# Mutating an antibody against sporulation protein YqfC

The target is sporulation protein YqfC from Eubacteriales, possibly a single domain of it: MKKNKTKNILIKSIKKGLTEGIELPNEIVLNIPLITIIGKNKIVIENFKNIVQYSNENIKVNTSCGIFEIVGKSLFLKELNKNKILIKGILKQFEFM

The starting antibody Fv, with VH and VL each numbered sequentially: VH: EVQLQQSGPELVKPGASVKVSCKASGYTFTLYHIYWVKQNHGESLEWIAYIDPGHDRTFYNQKFQGKATVTLDKSSSTAFMHLNSLTSEDSAVYYCARDSGYSTFWGQGTLVTVSA VL: QAVVTQESALTTSPGETVTLTCRSSTGAVTVANGPNWVQEKPDHLFSGLIGVMNQRQPGVPARFSGSLTGDKAVLTITGAQTEDEAIYFCALRYGNDIVFGGGTKLTVL

All structures and binding outcomes here are computed predictions, not measurements.

## Trial 1

What happens with arginine in place of VL Gly95? In the starting design, our first baseline, this CDR-L3 glycine only grazes target Asn56.

Prediction: Computed binding holds about level, and the baseline stays. Arginine merely brushes target Asn56, Glu57 and Ser74, forming no salt bridge. VH Tyr102 gains contact with target Ile51, while VL Asn96 loses its hydrogen bond to target Glu57.

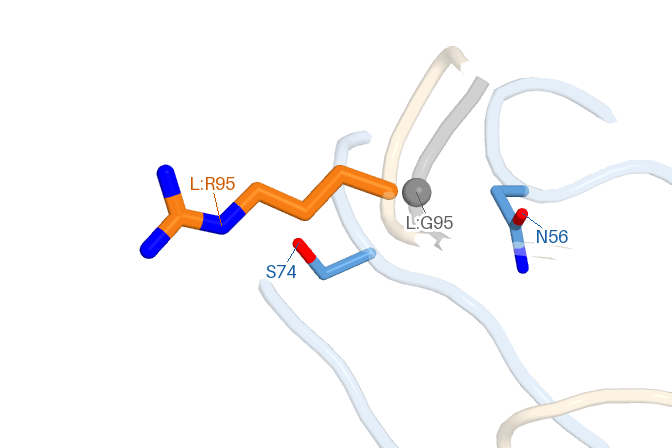
Arginine in place of VL Gly95 near target Asn56 and Ser74, with the old residue gray, the new one orange and the target blue. In every panel, a dashed line is a polar contact in that particular model; only those that persist from model to model count as bonds in the text.

## Trial 2

VL Pro35, in CDR-L1, has no steady contact with the target. What does valine in its place do?

Prediction: Computed binding goes up, making this the baseline. Valine has no steady contact either, but other residues shift. VL Val31 trades target Phe76 for Leu77 and Glu79, and VH Tyr102 meets target Asn50. VL Val52 and Met53 leave target Tyr54 and Leu77, respectively. Removing proline's rigid ring may let the loop settle differently.

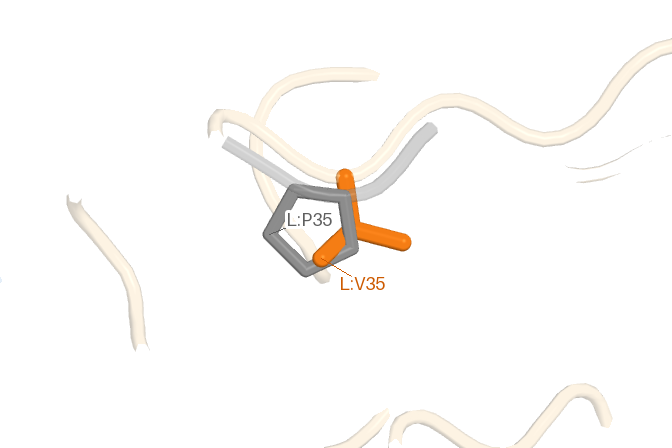
Valine in place of VL Pro35, with the old binder laid onto the new pose and no target residue close enough to draw.

## Trial 3

What comes of tryptophan in place of VH Ser100, together with aspartate in place of VL Asn54? The CDR-H3 serine hydrogen-bonds backbone to backbone with target Gln53, and the CDR-L2 asparagine skims target Leu80.

Prediction: The pair sends computed binding up and becomes the baseline. Tryptophan only lightly touches target Tyr54, and aspartate has no steady partner. VH Tyr102 gains a backbone hydrogen bond with target Ile51, VL Gln55 rests against that same residue, and VH Asp99 meets target Gln53. The fit along this target strand may improve, but neither mutation can be credited alone.

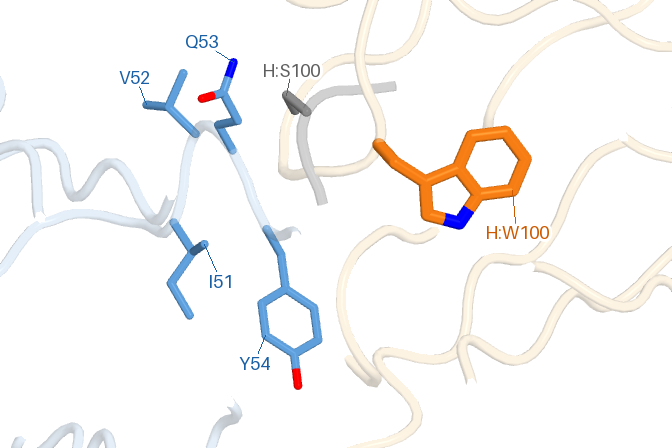
Tryptophan in place of VH Ser100, with target Ile51, Val52, Gln53 and Tyr54.

## Trial 4

How does the design fare with arginine in place of VH Asp52 and valine in place of VH Tyr102? The CDR-H2 aspartate barely reaches target Asn58. The CDR-H3 tyrosine lies against target Asn50 and pairs its backbone with that of Ile51.

Prediction: Computed binding goes down sharply, so both are dropped. Arginine forms a salt bridge with target Glu69. Valine touches target Ile51 without the backbone bond, and VL Gln55 loses its hold on target Asn50 and Ile51. Losses there may outweigh the salt bridge, though the mutations are not tested separately.

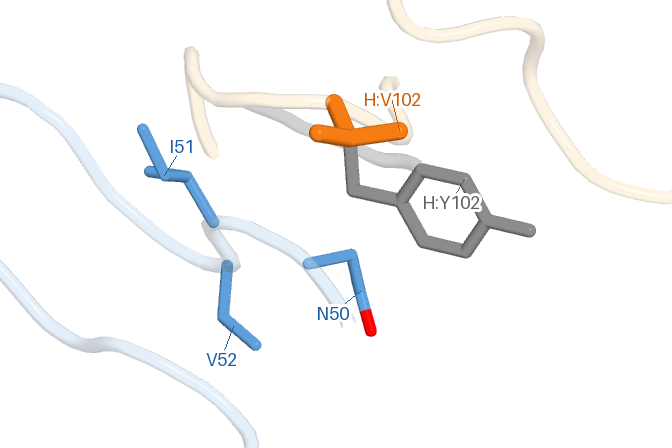
Valine in place of VH Tyr102, with target Asn50, Ile51 and Val52.

## Trial 5

VL Ala32, in CDR-L1, sits against target Phe76 and hydrogen-bonds through its backbone to target Tyr54 and Leu77. What follows from leucine in its place?

Prediction: Computed binding goes far down, and alanine stays. The complex cannot be modelled with confidence, so no contacts explain the loss. Leucine's branched shape may fit poorly where the backbone approaches the target so closely.

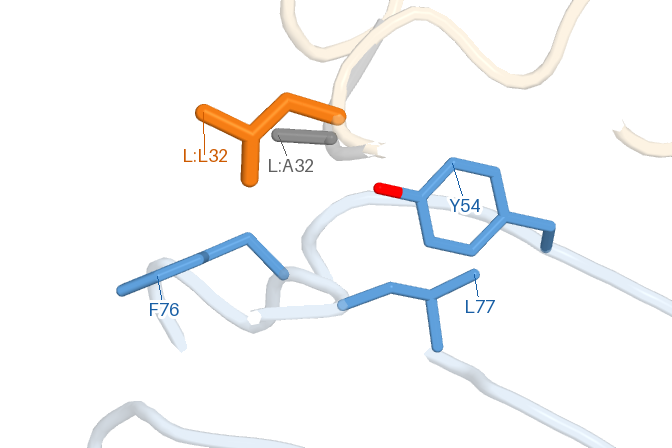
Leucine in place of VL Ala32, with target Tyr54, Phe76 and Leu77.

## Trial 6

What is the effect of glutamine in place of VH Tyr50, a CDR-H2 residue that hydrogen-bonds to target Glu57?

Prediction: Down goes computed binding, and tyrosine is kept. Glutamine only grazes target Ser55, probably lacking the reach of tyrosine's hydroxyl. VL Asn96 also loses its bond to target Glu57, and VH Asp99 leaves target Gln53. A new salt bridge from VH Arg57 to target Glu57 does not appear to compensate.

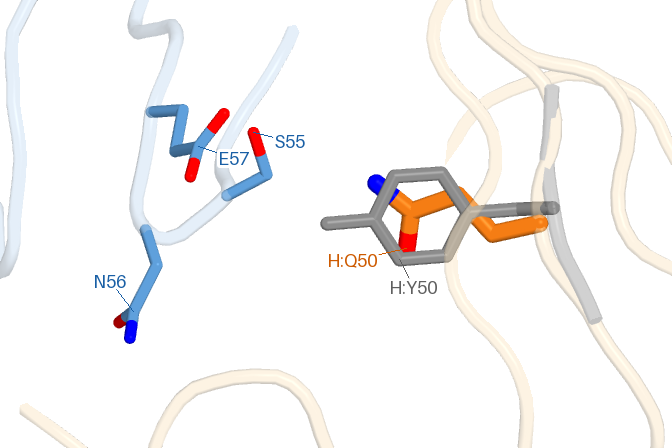
Glutamine in place of VH Tyr50, with target Ser55, Asn56 and Glu57.

## Trial 7

What about tyrosine in place of VH His55, along with asparagine in place of VL Gln55? The CDR-H2 histidine hydrogen-bonds to target Asn58. The CDR-L2 glutamine lies against target Asn50 and Ile51, bonding to the latter's backbone.

Prediction: Computed binding goes down, and neither is retained. Tyrosine rests against target Glu69 and hydrogen-bonds to it instead of Asn58. Asparagine, a carbon shorter than glutamine, barely reaches target Asn50, and VL Val52 loses target Ile51. The shorter reach is a plausible cause, but either mutation could contribute.

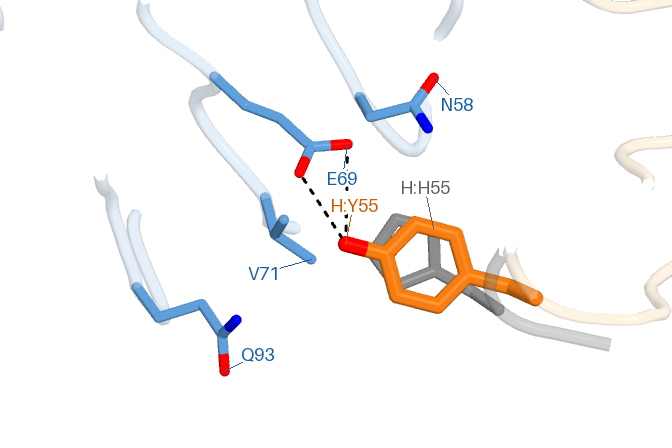
Tyrosine in place of VH His55, with target Asn58, Glu69, Val71 and Gln93.

## Trial 8

How do proline in place of VH Tyr102 and aspartate in place of VL Asn33 affect the design? The tyrosine contacts target Asn50 and the backbone of Ile51, while the CDR-L1 asparagine brushes target Tyr54.

Prediction: With this pair computed binding goes down, leaving the baseline as it is. Proline nestles against target Ile51 and Val52 but has no backbone NH to donate, and aspartate makes no steady contact. As in trial 4, the backbone bond to target Ile51 disappears, which suggests it matters, though a second mutation again clouds the cause.

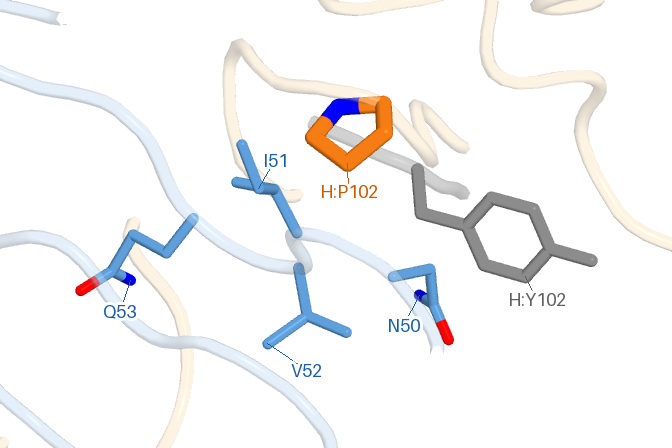
Proline in place of VH Tyr102, with target Asn50, Ile51, Val52 and Gln53.

## Trial 9

VH Tyr32, in CDR-H1, leans on target Val52. What does phenylalanine in its place do?

Prediction: Computed binding barely moves, and tyrosine remains. Phenylalanine gives up target Val52 and only skims Gln53. Neither that contact nor the hydroxyl seems to contribute much.

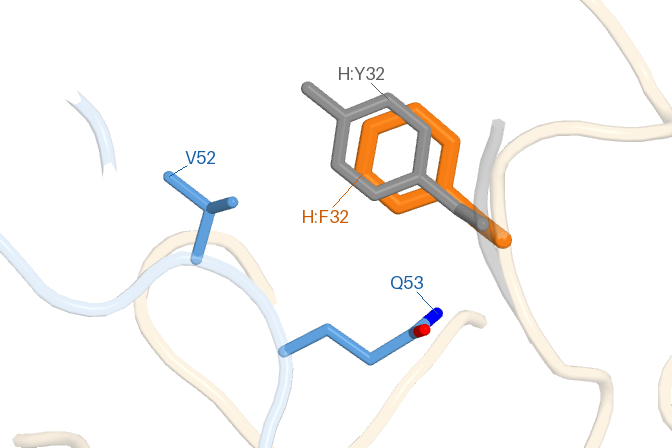
Phenylalanine in place of VH Tyr32, with target Val52 and Gln53.

## Trial 10

What does arginine in place of VL Gly95 do in the present baseline, where the glycine still grazes target Asn56?

Prediction: Again computed binding is essentially unchanged, and glycine stays. Arginine brushes target Asn56 and Ser74, while VH Trp100 gains a backbone bond with target Tyr54. Position 95 probably lies at the rim, with room for a long side chain but little for it to grip.

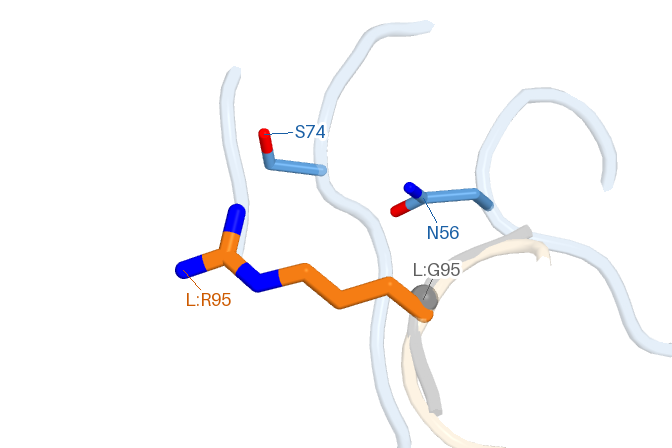
Arginine in place of VL Gly95, with target Asn56 and Ser74.

## Trial 11

What happens with asparagine in place of VH His55, the hydrogen-bond partner of target Asn58?

Prediction: Computed binding goes down, so histidine is retained. Asparagine finds no steady partner, and VH Asp99 slips off target Gln53. Polarity alone seems insufficient: histidine's size and geometry may place a bond that neither asparagine nor the earlier tyrosine reproduces.

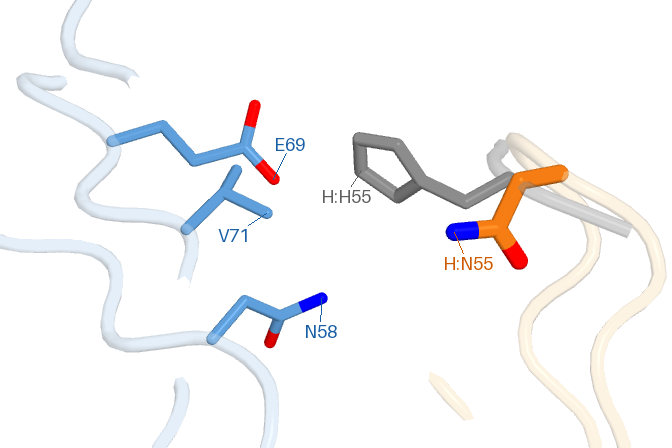
Asparagine in place of VH His55, with target Asn58, Glu69 and Val71.

## Trial 12

VH Asp99, in CDR-H3, rests against target Gln53. How does the design respond to isoleucine in its place?

Prediction: Computed binding goes up, and this becomes the baseline. The backbones of VH Ile99, Trp100 and His33 now hydrogen-bond to target Gln53, with His33 giving up its earlier bond there. VH Trp100 also pairs with the backbone of target Tyr54. Isoleucine favors an extended backbone and avoids the cost of burying a charge, either of which could help seat the loop.

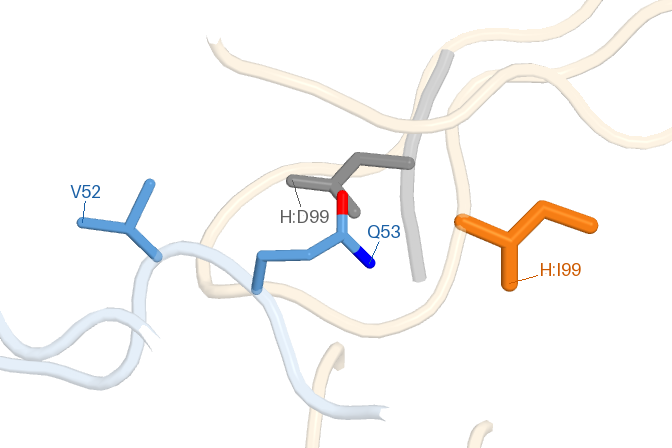
Isoleucine in place of VH Asp99, with target Val52 and Gln53.

## Trial 13

What results from serine in place of VH Trp100, restoring the starting residue? Tryptophan now lies against target Tyr54, with backbone bonds to it and to Gln53.

Prediction: Computed binding goes down steeply, and tryptophan stays. Serine bonds to the backbone of target Val52 instead. Although VH His33 and VL Arg93 pick up hydrogen bonds, VH Ile99 loses target Gln53, VL Gln55 packs less well on target Ile51, and VL Arg93 leaves target Ser55. This single mutation shows that tryptophan matters in this baseline, probably because its broad ring steadies the loop against target Tyr54.

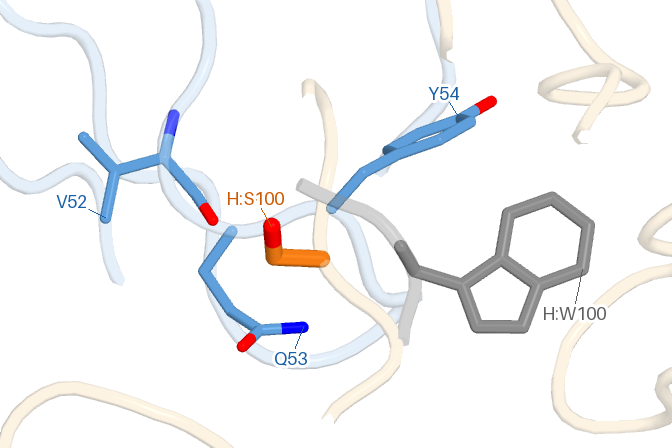
Serine in place of VH Trp100, with target Val52, Gln53 and Tyr54.

## Trial 14

VL Gly34, in CDR-L1, lightly touches target Tyr54. What comes of leucine in its place?

Prediction: Computed binding goes a long way down, so glycine is kept. Leucine presses against target Tyr54 and Leu77, but VL Ala32 loses its backbone bond to that tyrosine, and VL Gln55 lets go of target Ile51. The added bulk probably pushes these partners apart.

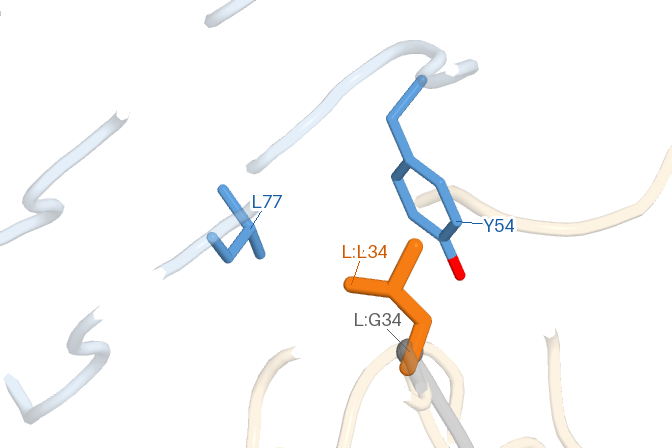
Leucine in place of VL Gly34, with target Tyr54 and Leu77.

## Trial 15

What happens with lysine in place of VL Ala32 and tyrosine in place of VL Met53? The alanine contacts target Phe76 and makes backbone bonds to Tyr54 and Leu77, while the CDR-L2 methionine lies against target Leu80.

Prediction: Computed binding stays about the same, and the baseline stands. Both new residues keep their predecessors' contacts, and VH His55 settles against target Asn58. Size alone therefore seems not to explain leucine's result at VL 32; unbranched, flexible lysine may bend out of the way.

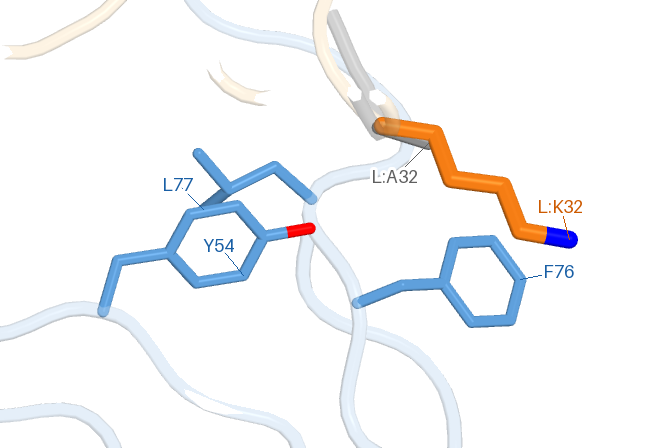
Lysine in place of VL Ala32, with target Tyr54, Phe76 and Leu77.

## The final design

The best design is the baseline from trial 12. It carries isoleucine in place of VH Asp99, tryptophan in place of VH Ser100, valine in place of VL Pro35 and aspartate in place of VL Asn54. Computed binding is far up on the start, and the interface is modelled with confidence.

Its sequence: VH: EVQLQQSGPELVKPGASVKVSCKASGYTFTLYHIYWVKQNHGESLEWIAYIDPGHDRTFYNQKFQGKATVTLDKSSSTAFMHLNSLTSEDSAVYYCARIWGYSTFWGQGTLVTVSA VL: QAVVTQESALTTSPGETVTLTCRSSTGAVTVANGVNWVQEKPDHLFSGLIGVMDQRQPGVPARFSGSLTGDKAVLTITGAQTEDEAIYFCALRYGNDIVFGGGTKLTVL

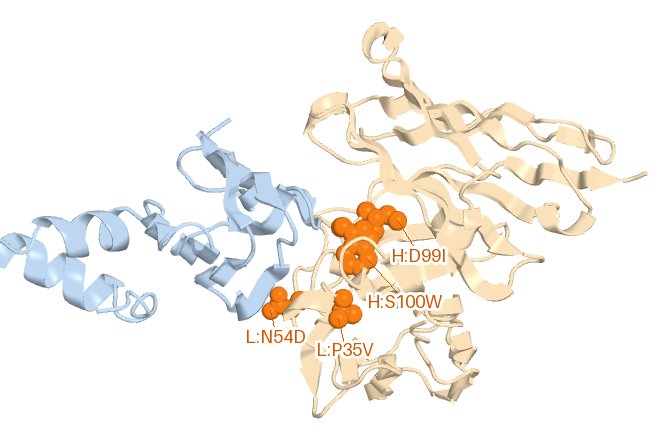
The whole final complex, with the target pale blue, the binder pale orange and side chains that differ from the start as orange spheres.

## What this target wants

The predictions favor a binder that hydrogen-bonds along the target strand from Asn50 to Tyr54, largely through its own backbone. They prefer isoleucine to aspartate at VH 99, and a large aromatic ring to serine at VH 100. They also support keeping VH Tyr102 and the long, polar VL Gln55 at target Ile51, though these are changed only in paired mutations.

Around target Glu57, Asn58 and Glu69, the models favor polar rings that can reach a partner: VH Tyr50 and His55. Near target Tyr54, Phe76 and Leu77, they favor intact backbone bonds from VL 32, glycine at VL 34 and valine over proline at VL 35. VH 32 and VL 95 tolerate the mutations tried.

The predictions argue against leucine at VL 32 or 34, and against shortening the polar residues at VH 50 and 55. New packing or a salt bridge is not expected to help if it costs the hydrogen bonds along the target strand.